Reshaping a nanobody against a Paramecium glutaredoxin domain

The surface this nanobody covered was mostly helical, with a short loop at one edge and aromatic side chains set among lysines and glutamates. It belonged to a glutaredoxin domain-containing protein from Paramecium. Every structure and binding outcome here was computed, and none was measured.

Target sequence: MGGNSSNIMKPEEIKSEKTVVVYGSDNCPYCFKVKKIFEELNVQIDYRNVDENKNYDEEKQKLMTFLKYDTIPLVFIKNQFIGGCSNVKELEAKGELLNKVQ

Starting nanobody: EVQLVESGGRLVRTGGSLRLSCAASGDTDRIDFMGWFRQAPGKEREVVAEIDWSSGRTWHADFVKGRFTISRDNAKNTVYLQMNSLKPEDTAVYYCAAEDLFNLDVEYDHWGQGTQVTVSS

In silico complex, binder last:
Amino acid sequence: MGGNSSNIMKPEEIKSEKTVVVYGSDNCPYCFKVKKIFEELNVQIDYRNVDENKNYDEEKQKLMTFLKYDTIPLVFIKNQFIGGCSNVKELEAKGELLNKVQ
Amino acid sequence: EVQLVESGGRLVRTGGSLRLSCAASGDTDRIDFMGWFRQAPGKEREVVAEIDWSSGRTWHADFVKGRFTISRDNAKNTVYLQMNSLKPEDTAVYYCAAEDLFNLDVEYDHWGQGTQVTVSS
Repeated sequence: MGGNSSNIMKPEEIKSEKTVVVYGSDNCPYCFKVKKIFEELNVQIDYRNVDENKNYDEEKQKLMTFLKYDTIPLVFIKNQFIGGCSNVKELEAKGELLNKVQ
Repeated sequence: EVQLVESGGRLVRTGGSLRLSCAASGDTDRIDFMGWFRQAPGKEREVVAEIDWSSGRTWHADFVKGRFTISRDNAKNTVYLQMNSLKPEDTAVYYCAAEDLFNLDVEYDHWGQGTQVTVSS
């Protein structure tokens, strides 16, 4: 029962029908901002609420361990880690966010 | 530029109630989020509550949930912090803050000068 091999998750292991996957919380204003940004671009996202789903919280912690990243939201586009709210805002400001989704 | 002015801080007894106000003026169309923060002597500043300006959606820190409520008055460009069931550990300077819509850094960049709340035993 190897605990160390089970404590990470790589972004390519995320399985979703959506191009954009976000691990976040309803008690997180910046998670809300990320949802608004994608909504305004008419991009559907797989929003994984870590407060309401223990499996998503475990996935989040394993992803954080692999990425060495310790805040939410965690934003993934086509299984590539984009970062958090500031990274999404930067891509949007450059006009590059929608291109990454398509 | 946005200016923020807090008011309403005073001495209250444990178990008492108090309402803080934060009036925003200037370029208020640029406001994205507003929040209340507090800082007790010798402690780091901490978030108390936040509100999304356009939708009115709110968030409250766990240590105040059920006791404090952030709200807004659209017509007056004002946010409030209703504080109930006050405890001595709520003693702090309370700051109002706002985040600019166009700030690419996710941080509050406009701050008031603060209002002192003191809760006696």

Residues are numbered sequentially along each chain, not by an antibody scheme. In the starting model, the binder's CDR1 loop laid F33 against target P29 and K33, CDR2 placed W59 along target D26, N27, P29 and F32, and CDR3 reached target Y30, C85, S86 and K89. Each mutant was built on and compared with the best design so far, called the template.

Predicted binding under F33Y/Y108D was severely impaired. Binder F33 had rested on target P29 and K33, while Y108 in CDR3 grazed target Y30. The mutant could not be placed reliably. Burying a new hydroxyl or trading a ring for a charge may have been costly, but neither was tested alone.

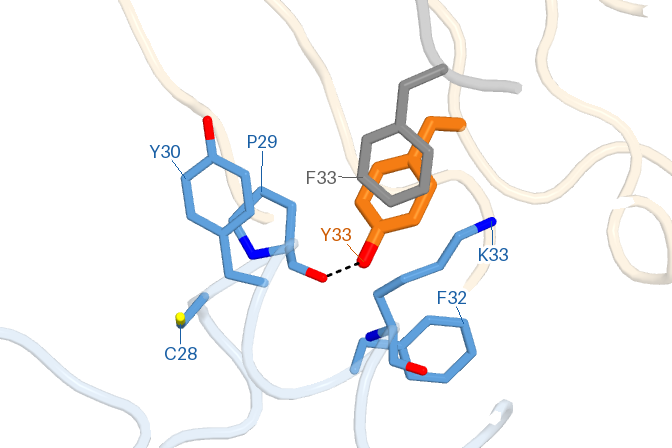
F33Y near target P29, Y30 and K33, with the old side chain gray, the new one orange and target residues blue. The close-ups each come from a single predicted structure, whose polar contacts are dashed; the text counts only contacts that most of the models share.

The R57S/E99D/L101R/D105S mutant was predicted to be far better able to bind, and it became the template. In CDR2, R57 had hydrogen-bonded to the target's D26 backbone but sat near the like charge of target K35. Serine kept contact with target F32 and hydrogen-bonded to target K36. In CDR3, D99 retained the salt bridges to target K33 and K89, while R101 and S105 made only glancing contact.

The whole binder also shifted. Its F33 left target P29 and gained K36, and its D32 lost a salt bridge to target K33, ending up near the acidic E40 and E92. Relief of repulsion at position 57 may have helped, though no single mutation could be credited.

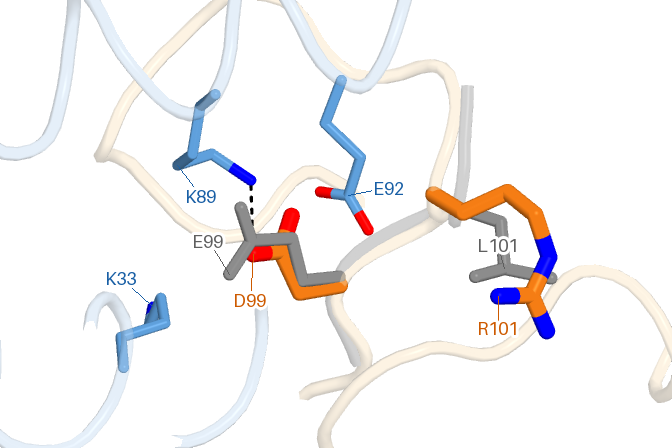
E99D and L101R near target K33, K89 and E92, with the old binder laid onto the new pose.

Next came S57R/T58A/D99E, modelled as a looser binder than the template. Arginine regained the target's D26 backbone but gave up serine's hydrogen bond to target K36. A58 lost a faint contact with target F32, and E99 kept the same salt bridges. The loss suggested that S57, D99 or both had been useful, although T58A could also have been responsible.

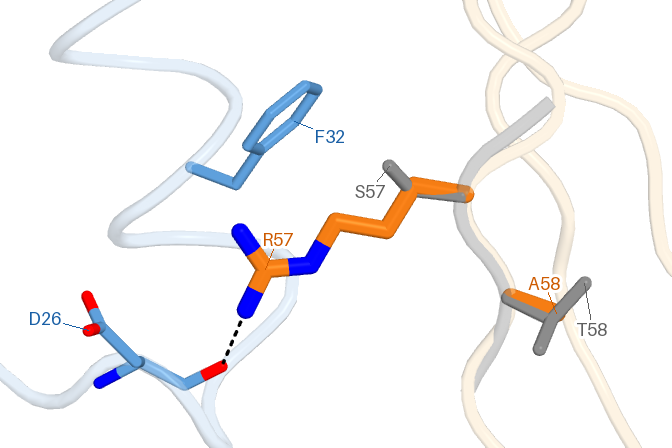
S57R and T58A near target D26 and F32, with the old binder laid onto the new pose.

With F33W/L104K/S105T/Y108N, the binder's computed affinity fell sharply, and no dependable pose emerged. In the template, binder F33 nestled among target F32, K33, K36 and I37, L104 lay on target E90, A93 and K94, and Y108 leaned on target K33. Tryptophan may have been too large for the F33 site, among other possible causes.

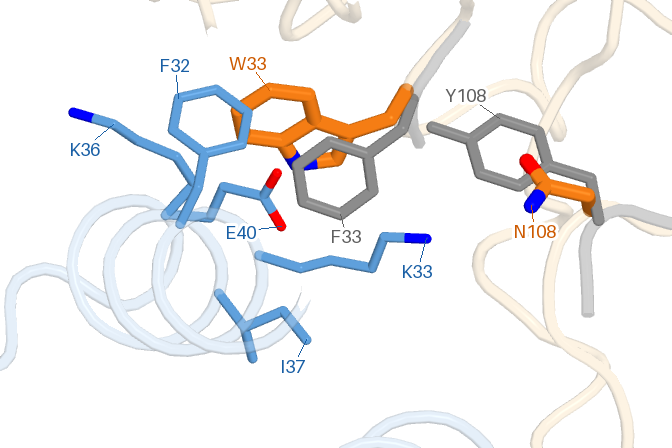
F33W and Y108N near target F32, K33, K36 and I37, with the mutant laid onto the template's pose.

For E50M/R101H/F102L/S105W, affinity was expected to decrease greatly. E50 in CDR2 had formed a salt bridge with target K33, whereas methionine settled against target P29 and F32. The mutated CDR3 positions had little contact before or after. Leaving that lysine without one of its acidic partners was a plausible cost.

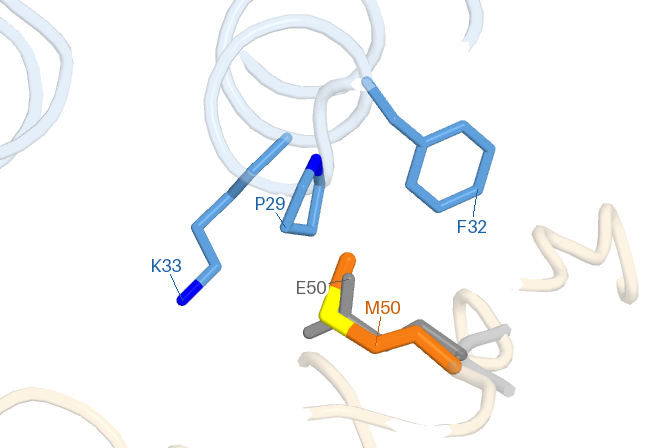
E50M beside target P29, F32 and K33.

Modelled binding under S54R/N103D/L104M/Y108W was much weaker. R54 in CDR2 gained a salt bridge to target E92, and D103 stayed at the margin. However, M104 no longer reached target A93, W108 only brushed target K33, and binder E50 lost its bridge to that lysine. The new charge pair apparently could not repay the losses.

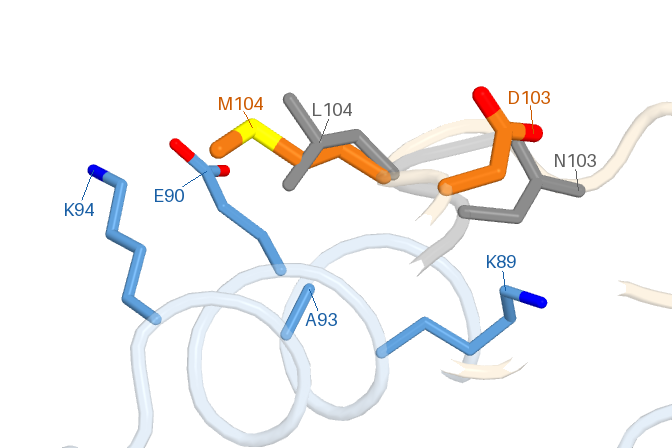
L104M and N103D near target K89, E90, A93 and K94.

The R101H/Y108F mutant was predicted to be less able to bind. Both positions kept their contacts, 101 faintly with target E92 and A93, and 108 with target K33. Elsewhere, hydrogen bonds appeared, but binder F33 parted from target I37 and binder E50 from target K33. Any cost seemed to be indirect.

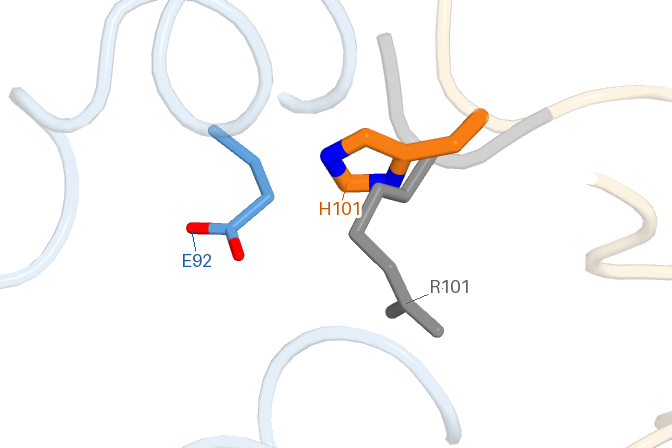
R101H beside target E92.

D32S/L104T gave a tighter predicted binder and became the new template. D32 had sat close to target E40 and E92, acid facing acids, while the neutral serine made no lasting contact. T104 kept only target E90 of leucine's partners. Binder S105 gained a backbone hydrogen bond to target K89, and binder D99 lost its bridge to target K33. Removing repulsion was an attractive explanation, though the mutations were not separated.

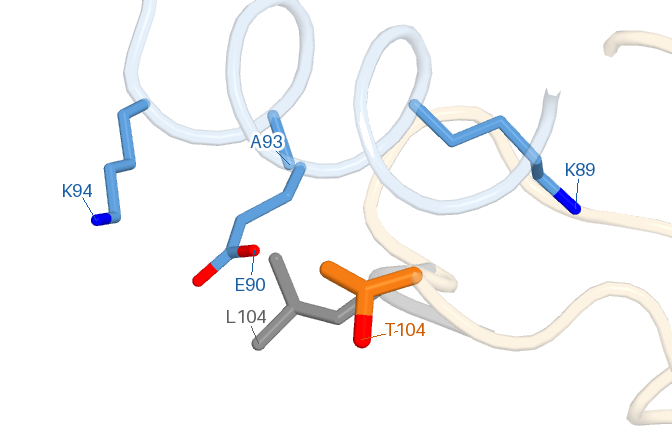
L104T near target K89, E90, A93 and K94.

When the binder carried F33G/E50W/F102I, its computed affinity dropped steeply, and its position on the target became uncertain. Glycine removed the ring lying on the target helix from F32 to I37, and tryptophan removed the acid paired with target K33. Either probably mattered more than altering F102, which had only skimmed target A93.

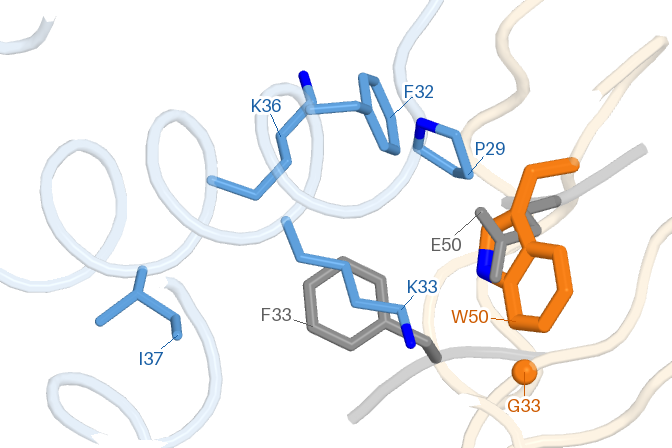
F33G and E50W near target P29, F32, K33, K36 and I37.

With T104S/Y108F, affinity was expected to stay about the same, and the template was kept. Serine lay against target E90 as threonine had, and position 108 still only grazed target K33. Neither the threonine methyl nor the tyrosine hydroxyl appeared to contribute much.

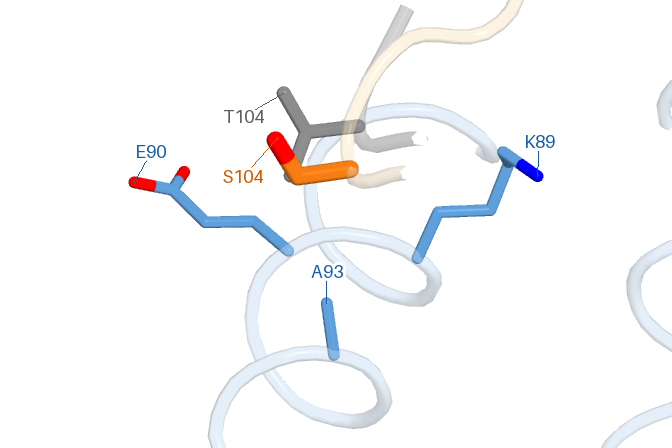
T104S near target K89, E90 and A93.

Predicted binding under D52E/R101N/Y108F was strongly impaired. D52 in CDR2 had touched target K36 near the acidic E39 and E40, and the longer glutamate pressed directly onto E40. N101 remained peripheral, while F108 leaned on target K33. Since Y108F had just been tolerated, suspicion fell on the crowding of acids and the loss of arginine's positive charge.

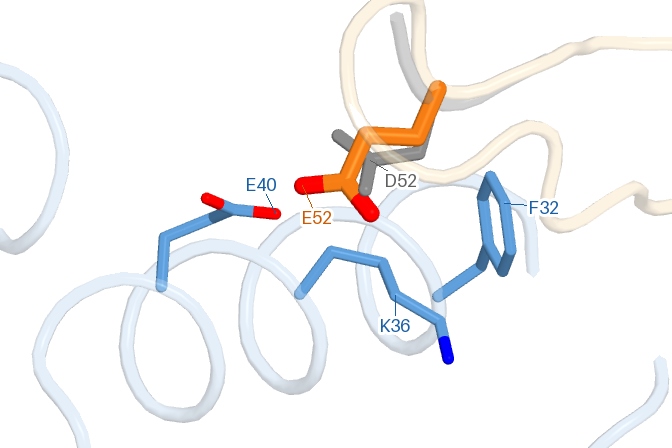
D52E beside target F32, K36 and E40.

The R30S/S54P/S57R/D99E mutant was modelled as far less able to bind. Position 30 in CDR1 stayed off the target, and 54 stayed at its edge. R57 exchanged the hydrogen bond to target K36 for a salt bridge to E39, and E99 added a bridge to target K33. Meanwhile, binder V106 came away from target C85 and S86. That lost packing, or strain from the proline, may have outweighed the added charge pairs.

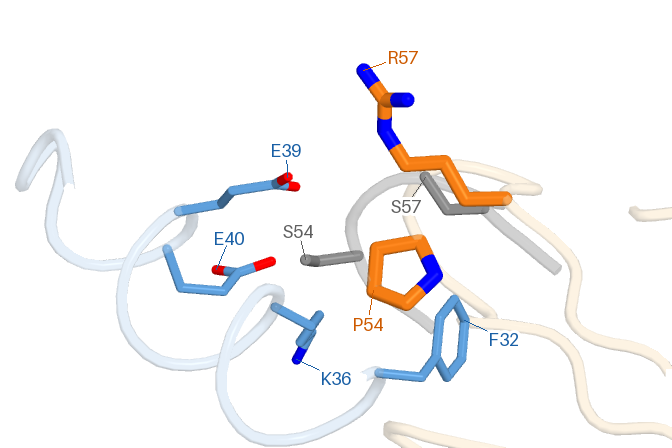
S57R and S54P near target F32, K36, E39 and E40.

Next was S32K/F102G/V106D, a tighter binder by prediction, and it became the template. K32 formed a salt bridge with target E40, so a position that had gone from repulsive to neutral was now attractive. G102 gave up a faint contact with target A93. D106 stayed on target Y30 and traded valine's packing on target C85 and S86 for a hydrogen bond to the S86 backbone. Either new polar contact could have contributed.

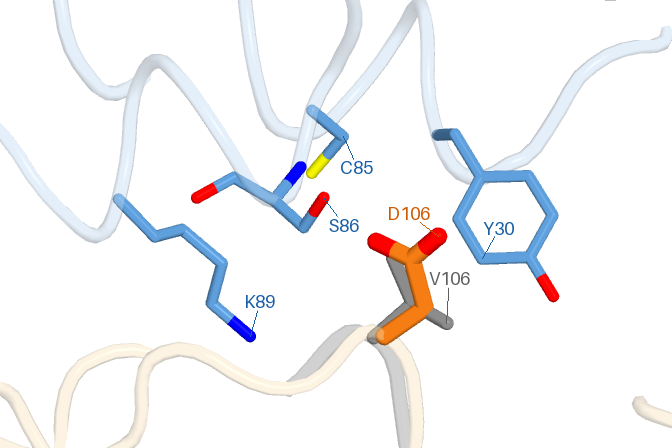
V106D among target Y30, C85, S86 and K89.

With S57F/D106N, the binder's computed affinity fell. Phenylalanine still touched target K36, but lost the hydrogen bond to it and the contact with target F32. N106 kept aspartate's contacts. The visible losses thus lay at position 57, although the missing charge at 106 might also have counted.

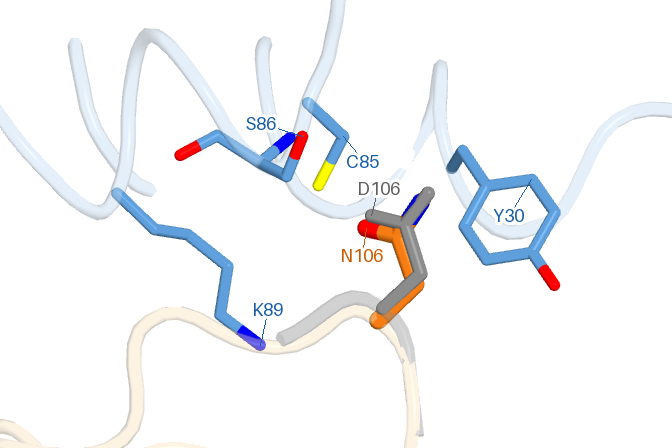
D106N among target Y30, C85, S86 and K89.

For S57R/T58A/N103S, affinity was expected to decrease greatly. Arginine again reached target E39, but it put a positive charge beside target K36, where serine had made a hydrogen bond. Binder positions 58 and 103 remained marginal. Every return to R57 had accompanied a loss, suggesting that a small polar residue suited this spot better.

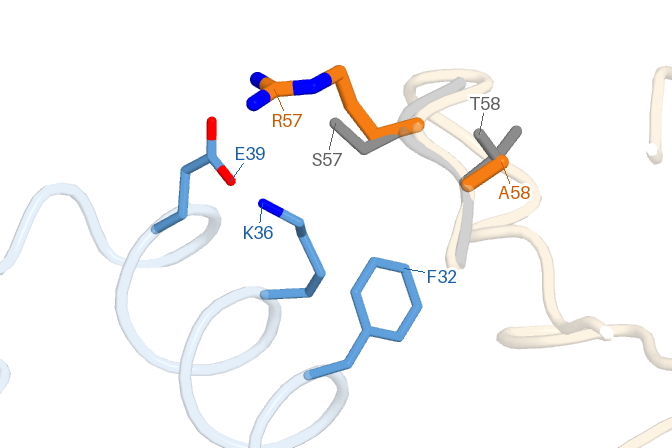
S57R and T58A near target F32, K36 and E39.

Modelled binding under D52K/T58E/D99N/S105L was badly impaired, with no trustworthy pose to inspect. Judging from the template, K52 would have faced the like charge of target K36, and N99 could not have kept the salt bridge to target K89. Leucine might also have disturbed the backbone hydrogen bond from binder S105 to that same K89.

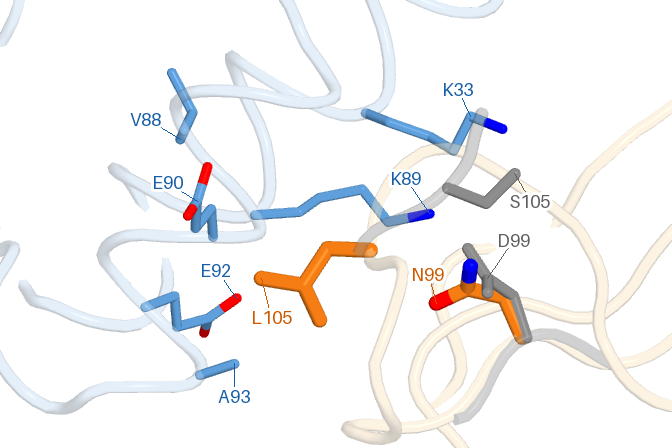
S105L and D99N near target K33, K89 and E90, with the mutant laid onto the template's pose.

The R101L/S105T mutant was predicted to be less able to bind. Binder R101, once peripheral, formed a salt bridge with target E40 in this template, whereas leucine merely brushed target A93. T105 preserved the backbone hydrogen bond to target K89. Losing the arginine was the likelier cause, despite a new bridge from binder K32 to target E92.

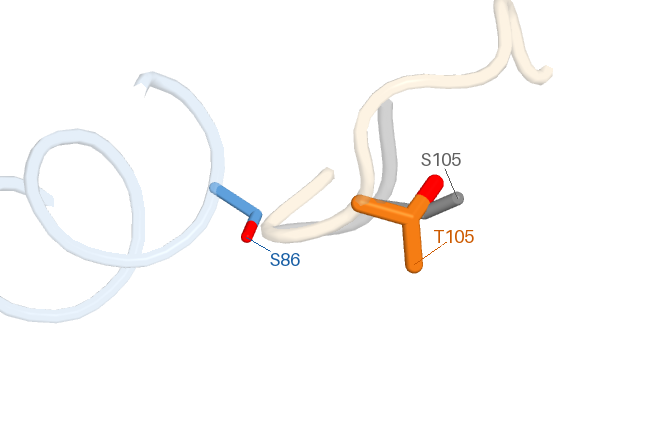
S105T beside target S86.

The best design overall was the template produced by S32K/F102G/V106D. It differed from the start by D32K/R57S/E99D/L101R/F102G/L104T/D105S/V106D and was predicted to bind far better, with a confidently modelled interface.

Final nanobody: EVQLVESGGRLVRTGGSLRLSCAASGDTDRIKFMGWFRQAPGKEREVVAEIDWSSGSTWHADFVKGRFTISRDNAKNTVYLQMNSLKPEDTAVYYCAADDRGNTSDEYDHWGQGTQVTVSS

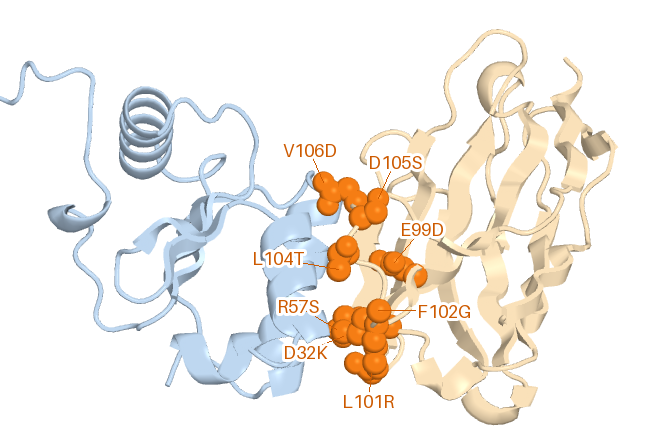
The final complex, with the target pale blue, the binder pale orange and side chains that differ from the start as orange spheres.

The predictions favored an aromatic center surrounded by matched charges. Binder F33 lay on target F32, K33, K36 and I37, while W59, which was never mutated, covered target D26 through P29 and F32, with framework V47 also touching P29. Around them, the favored design offered acids at 50 and 99 to target K33 and K89, and bases at 32 and 101 to target E40. Short polar side chains completed the fit: D52 and S57 against target K36, threonine or serine at 104 against target E90, and D106 at target Y30 and S86, with the S105 backbone bonded to target K89.

Because mutations always came in groups, the cautions are inferences too. The predictions argued against replacing binder F33, removing the acid at 50 or 99, putting bulk at 57, or bringing like charges up to target K36 and E40. They also gave little reason to chase an extra salt bridge at the expense of existing contacts, since several mutants that gained one were still predicted to bind worse.